Engineer: A tryptophan in one of the target's loops stands out at this site. The target is a predicted acetyltransferase from Bacillota, and the binder is a nanobody, numbered sequentially rather than by an antibody scheme.

Target: MELRKINLQDVEAQWEYTTNLPEDENGLTNSYHGVSFDEYKEKVLPKQISHENPVDMPDWFVPETYYYLWDEDKLIGEFRIRHHLTDALREGAGHIGYSISKEYRGKGYGTEGLRLTLLKAKEIVPEDEIYLRVNKNNIASQKVMLNNGAYKVGEDDEHLFMRILKR

Starting binder: EVQLLESGGGEVQPGGSLRLSCAASGFTLSSFTMHWYRQAPGKQREWVSTIFYGGSTYYAESVKGRFTISRDNAKNTLYLQMSSLRAEDTAVYYCAQSNDWFYDIDVWGQGTLVTVKP

In silico complex, binder last:
Amino acid sequence: MELRKINLQDVEAQWEYTTNLPEDENGLTNSYHGVSFDEYKEKVLPKQISHENPVDMPDWFVPETYYYLWDEDKLIGEFRIRHHLTDALREGAGHIGYSISKEYRGKGYGTEGLRLTLLKAKEIVPEDEIYLRVNKNNIASQKVMLNNGAYKVGEDDEHLFMRILKR
Amino acid sequence: EVQLLESGGGEVQPGGSLRLSCAASGFTLSSFTMHWYRQAPGKQREWVSTIFYGGSTYYAESVKGRFTISRDNAKNTLYLQMSSLRAEDTAVYYCAQSNDWFYDIDVWGQGTLVTVKP
């Protein structure tokens, strides 16, 4: 398995992942559900690539890099790294967000994908710890984080706030 | 069904004030990042202000010091307090919801018109 940065060579596979993620799953939404290949290729993909070196973005926008998890020729999931924290990210989603294609869930891909992403994050982020947030009802994702050495630092009514030491 | 309904637009003299409201239904507003955008005639929709899940607020440079974003969680309502209004603030104002996980806008309101008279 490998992480590949979002790119212009894997357009069809990246589109198939993006267009087929569910429009709405309990607190996670996909604005690009059902996007056409042409719109993805011409507008969405270049925009997502540009997030790594953003220009003319709102002041709250933090640069982020998209990675896709591949197992041979299968695109399994998407992992994003925000390059640093703001107060909003410290109190919210943190450094890393990810999704796994429904057909590949529950097979250890999340745990391995996060492990590989943490290796990238160590080289990118200046903070001493990786900040993560997970829904209390998302037991699978909680296990993915715990299996990668996460520890709980707090919670609200709906979320656990987790951290992973950079080592 | 997730919906956002803006209100409070209208006509105002330069230097005047308005408060826009955005009533949310079908979701808990405080669990999401919320935004105001605006679109002047013949222009692209532009970002105005954001309030994040944790309460941090951000503003476009053109509105800093004049506009204040806030929310009332008990009423499930987002607000934009606008003061020192100028002709260039004339636009349709949109409330928007995003999942702070991915920063993408998930839901838009229908908009409310603000006209600042010359």

What surrounds that tryptophan?

Analyst: The target's W60 meets binder residues H35, W47, T50, F52, Y58 and Y103. The structures and every effect on binding are computed, so take them as plausible estimates rather than measurements. Each variant is compared with the reference, the best design so far.

Engineer: What does Y to F at position 59, in the binder's CDR2, do?

Analyst: Computed binding is about level, and the reference stays. The tyrosine only grazes the target's D59, and phenylalanine makes no lasting contact, so the hydroxyl seems to matter little.

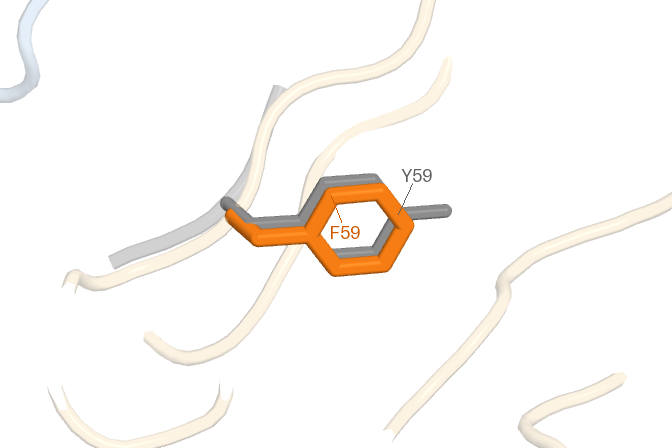
Y to F at position 59, with the old side chain gray and the new one orange; target residues, blue in close-ups, are too distant to appear here. In every panel, a dashed line is a polar contact in that particular model; a bond that most other predictions lack is treated as absent in the text.

Engineer: And F to V at position 102, in CDR3?

Analyst: That variant is predicted to bind worse. F102 rests against the target's R80, while the valine variant cannot be placed reliably, which leaves the cause open.

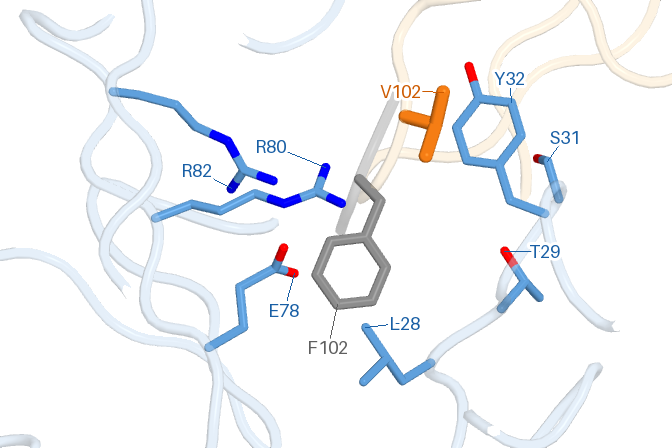
F to V at position 102, with target residues including L28, R80 and R82.

Engineer: How about Y to G at position 58, in CDR2, with F to Y at position 102?

Analyst: The calculation disfavors the pair. In the reference, Y58 lies against the target's W60 and F102 against its R80; the variant has no dependable pose. Glycine removes a ring and loosens the backbone, while tyrosine adds a hydroxyl, but their effects cannot be separated.

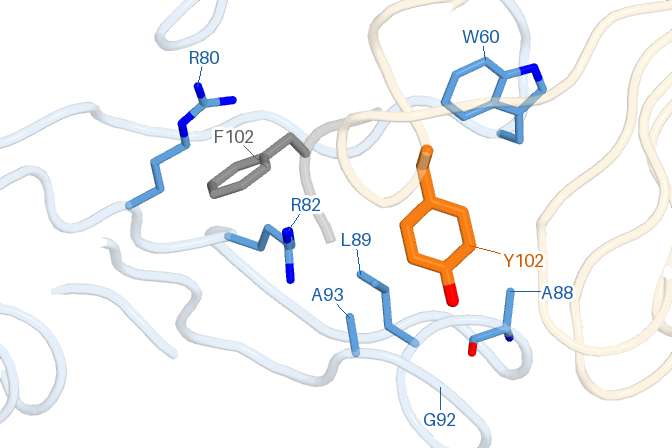
F to Y at position 102, overlaid on the reference pose near target W60, R80 and R82.

Engineer: What about Y to L at position 58 alone?

Analyst: Computed binding goes down. Where leucine sits is uncertain, but it may be a poor substitute for a flat aromatic ring against the target's W60. Y58 stays.

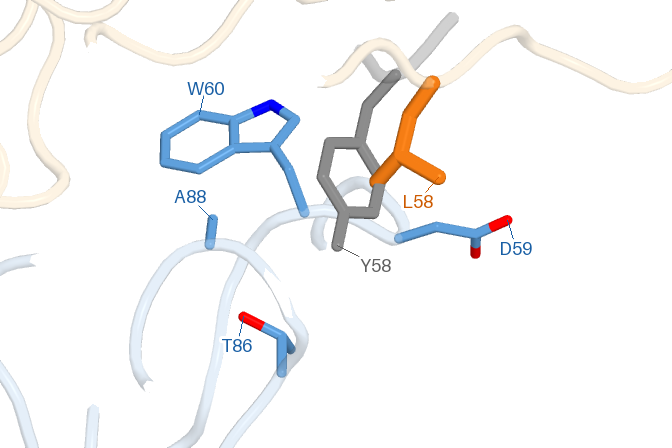
Y to L at position 58, with target D59, W60, T86 and A88.

Engineer: Take Y to T at position 59 together with F to I at position 102.

Analyst: This comes out behind in the prediction. The old residues brush the target's D59 and lean on its R80, respectively, and the new contacts are unresolved. Isoleucine branches near the backbone as valine does, which might suit this loop poorly, though threonine could also contribute.

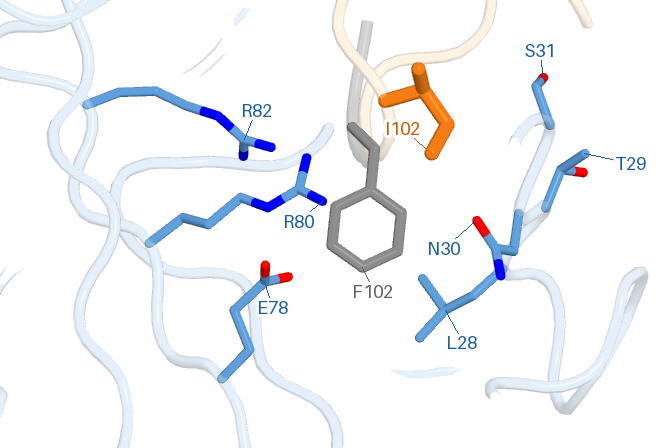
F to I at position 102, with target residues including L28, E78 and R80.

Engineer: What happens with Y to F at position 53, in CDR2?

Analyst: It is predicted to bind worse, so the starting design remains the reference. Y53 touches the target's G92 and hydrogen-bonds to its D156. The variant gives no trustworthy pose, but a ring stripped of its polar tip may be ill suited beside that aspartate.

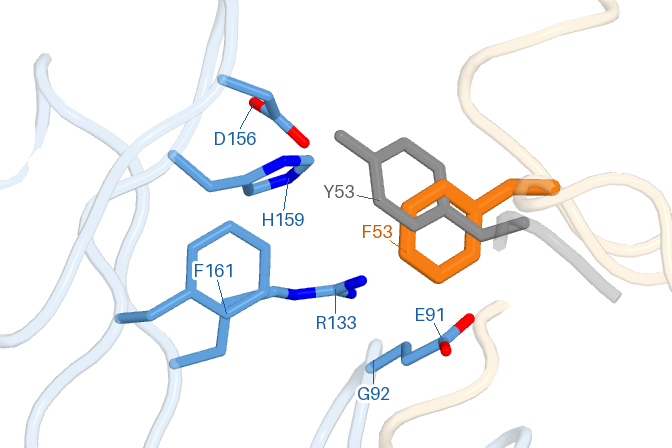
Y to F at position 53, with target residues including G92, D156 and H159.

Engineer: And S to I at position 56, also in CDR2?

Analyst: Computed binding goes up sharply, and this becomes the reference. Serine touches only the target's A88, whereas isoleucine spreads across D87, A88 and E91 on a helix. A larger nonpolar side chain can cover both the alanine and the carbon portions of its acidic neighbors. That probably explains the gain, which comes despite a lost hydrogen bond from binder S31 to target E158.

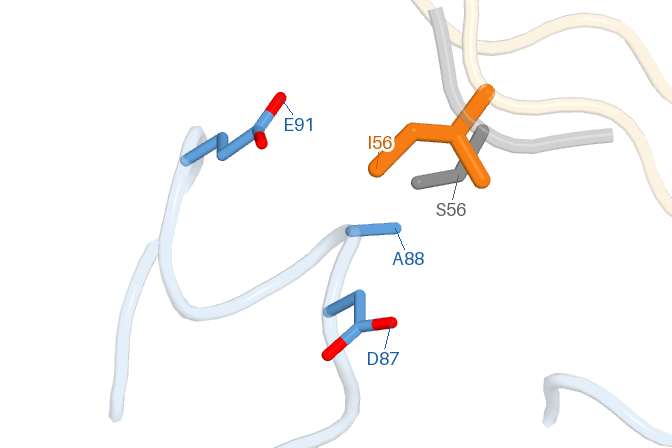
S to I at position 56, with target D87, A88 and E91.

Engineer: From there, what about F to E at position 52 plus I to E at position 56?

Analyst: The pair is strongly disfavored by the calculation. F52 contacts the target's W60 and A88, and I56 covers the helix; neither glutamate can be placed with confidence. Trading nonpolar packing for negative charges near the target's D87 and E91 is a likely cause, although each mutation's share is unknown.

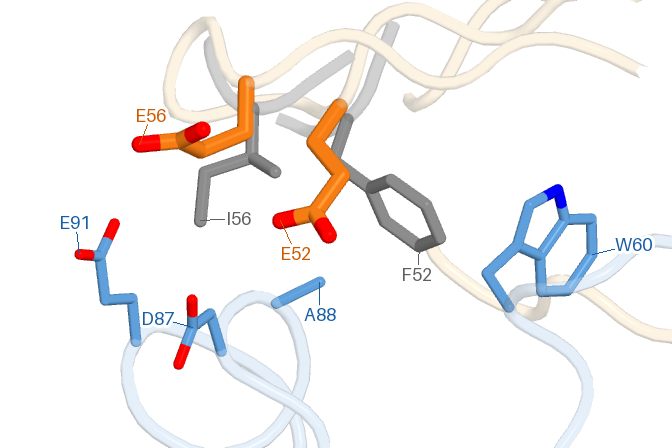
F to E at position 52 and I to E at position 56, overlaid on the reference pose with target W60, D87, A88 and E91.

Engineer: How does Y to R at position 103, in CDR3, fare?

Analyst: It comes out far behind in the prediction. Y103 sits against the target's W60, F61, E64 and R82, and hydrogen-bonds to R82. Arginine merely skims E64, and binder W47 loses its contact with target D59. A flexible, charged side chain apparently cannot replace the packing on this partly aromatic patch.

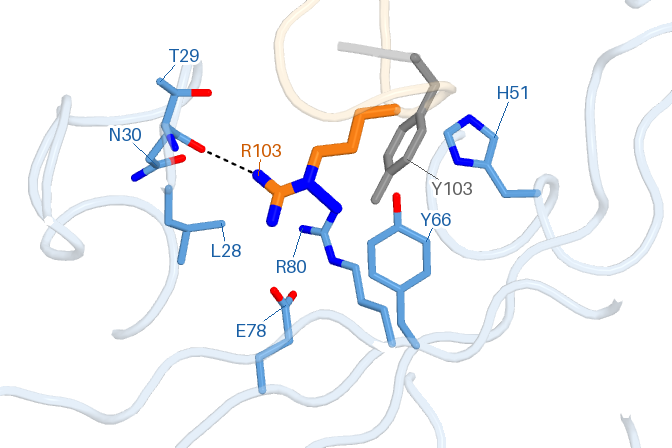
Y to R at position 103, with target residues including H51, Y66 and E78.

Engineer: Consider Y to N at position 53 with Y to V at position 103.

Analyst: The variant is predicted to bind better, and both mutations join I56 in the reference. N53 gives up the tyrosine's hydrogen bond to target D156 and its packing on H159, and only lightly touches R133 and H159. V103 keeps the target's W60 and F61, leaves E64 and R82, and reaches M57 and P58.

Elsewhere, binder S31 regains its bond to target E158, binder N99 meets target L28, and binder W101 exchanges target G97 for L89. Valine may fit the nonpolar loop more snugly, but neither mutation can take the credit alone.

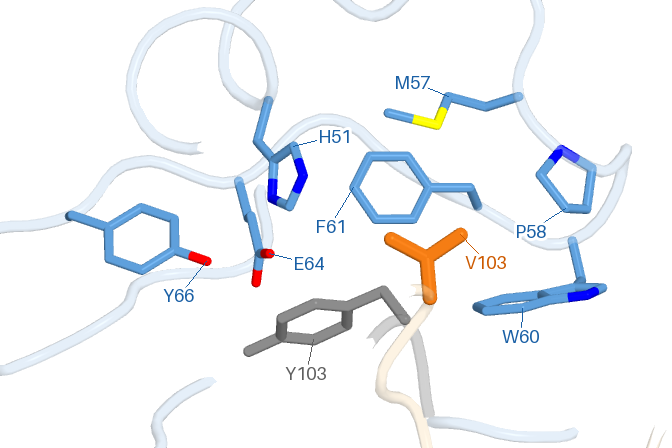
Y to V at position 103, with target residues including M57, P58, W60 and F61.

Engineer: What does N to E at position 53 do?

Analyst: Computed binding drops steeply, so N53 stays. Glutamate turns a glancing contact with the target's R133 into a salt bridge, while binder V103 loses target P58. These contacts don't readily explain so large a fall, and they show that a modelled salt bridge need not bring a gain.

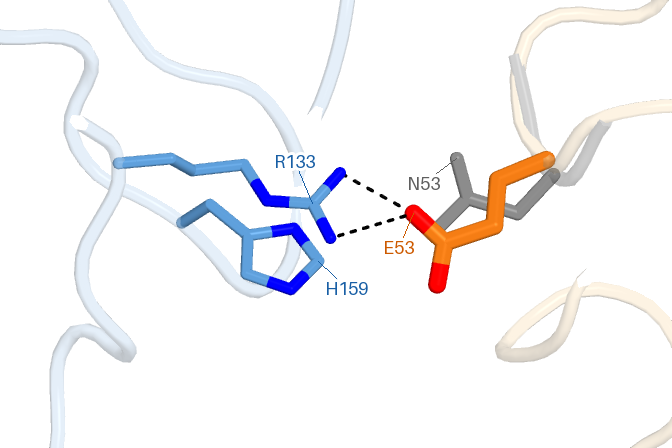
N to E at position 53, with target R133 and H159.

Engineer: And V to W at position 103?

Analyst: The calculation disfavors it. Tryptophan keeps the target's W60 but swaps M57, P58 and F61 for R82 and L89, and the binder shifts. Binder W101 leaves target L89 for L28, G97 and a backbone hydrogen bond to R82, while binder D106 stops packing against target T29. The large ring seems not to fit where valine sits.

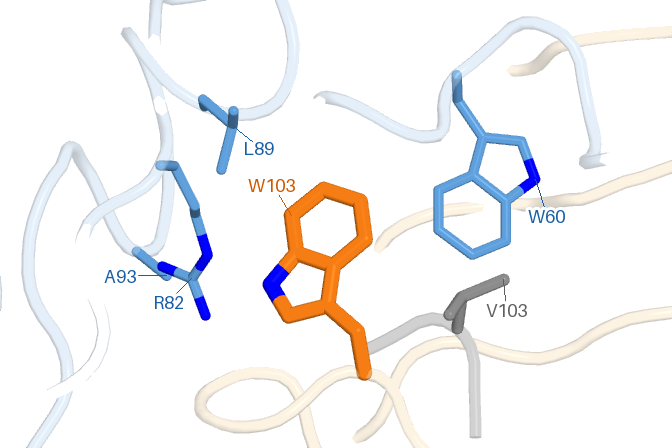
V to W at position 103, with the old binder overlaid on the new pose near target W60, R82, L89 and A93.

Engineer: What about F to S at position 102?

Analyst: It comes out ahead in the prediction and becomes the reference. The ring's contact with target R80 goes, and serine only just reaches target W60, so the contacts don't account for the gain. A small polar residue may let CDR3 settle more comfortably. The valine and isoleucine variants have different residues elsewhere, which limits any comparison.

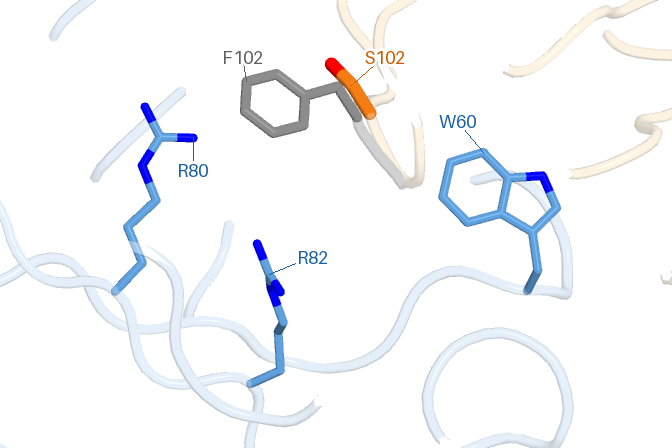
F to S at position 102, with target W60, R80 and R82.

Engineer: How does V to K at position 103 compare?

Analyst: It is predicted to bind much worse. Lysine retains the target's W60 and F61, forms a salt bridge with E64 and hydrogen-bonds to the backbone of V62. However, it loses M57 and P58 and brings its positive charge close to R82. Among other rearrangements, binder W101 loses target W60 and binder N99 loses target L28. Repulsion and lost packing plausibly outweigh the new polar contacts.

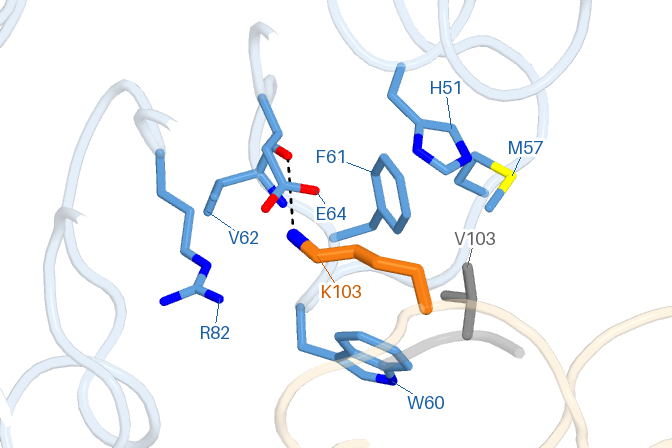
V to K at position 103, with target residues including W60, V62, E64 and R82.

Engineer: And F to Y at position 52 with S to G at position 102?

Analyst: Computed binding goes far down, and neither mutation is kept. F52 lies against the target's W60 and A88, while S102 hardly touches W60; the variant's placement is uncertain. The added hydroxyl could crowd a nonpolar contact, or glycine could make CDR3 too flexible, but the pair doesn't tell us which, if either.

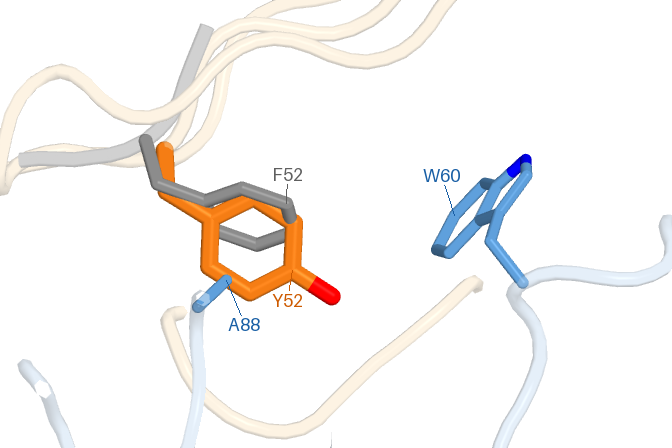
F to Y at position 52, with target W60 and A88.

Engineer: Which design ranks highest overall?

Analyst: The one carrying Y to N at position 53, S to I at position 56, F to S at position 102 and Y to V at position 103. It is predicted to bind far better than the start, with a confidently modelled interface.

Its sequence: EVQLLESGGGEVQPGGSLRLSCAASGFTLSSFTMHWYRQAPGKQREWVSTIFNGGITYYAESVKGRFTISRDNAKNTLYLQMSSLRAEDTAVYYCAQSNDWSVDIDVWGQGTLVTVKP

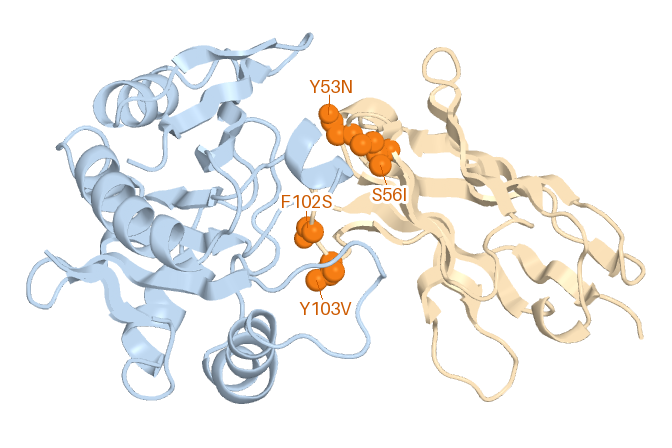
The whole final complex, with the target pale blue, the binder pale orange and the side chains that differ from the start as orange spheres.

Engineer: So what does this target want from a binder?

Analyst: The predictions favor largely nonpolar packing around the target's W60, supplied by binder W47, T50, F52, Y58, W101 and V103. They support keeping phenylalanine at 52 and tyrosine at 58, with a hydrophobic isoleucine at 56 against the helix. Compact valine at 103 is favored together with neutral, polar asparagine at 53, and in that setting a small serine suits 102.

Polar contacts complete the modelled interface, though no variant tests them directly. Binder D100 and D104 form salt bridges with target R133 and K47, and binder S31, N99 and D106 hydrogen-bond to target E158, T29 and S31, respectively.

The calculation disfavors positive charge or tryptophan at 103, glutamate or phenylalanine at 53, and paired glutamates at 52 and 56. At both 53 and 103, it prefers the neutral residue even when a charged one finds a salt bridge.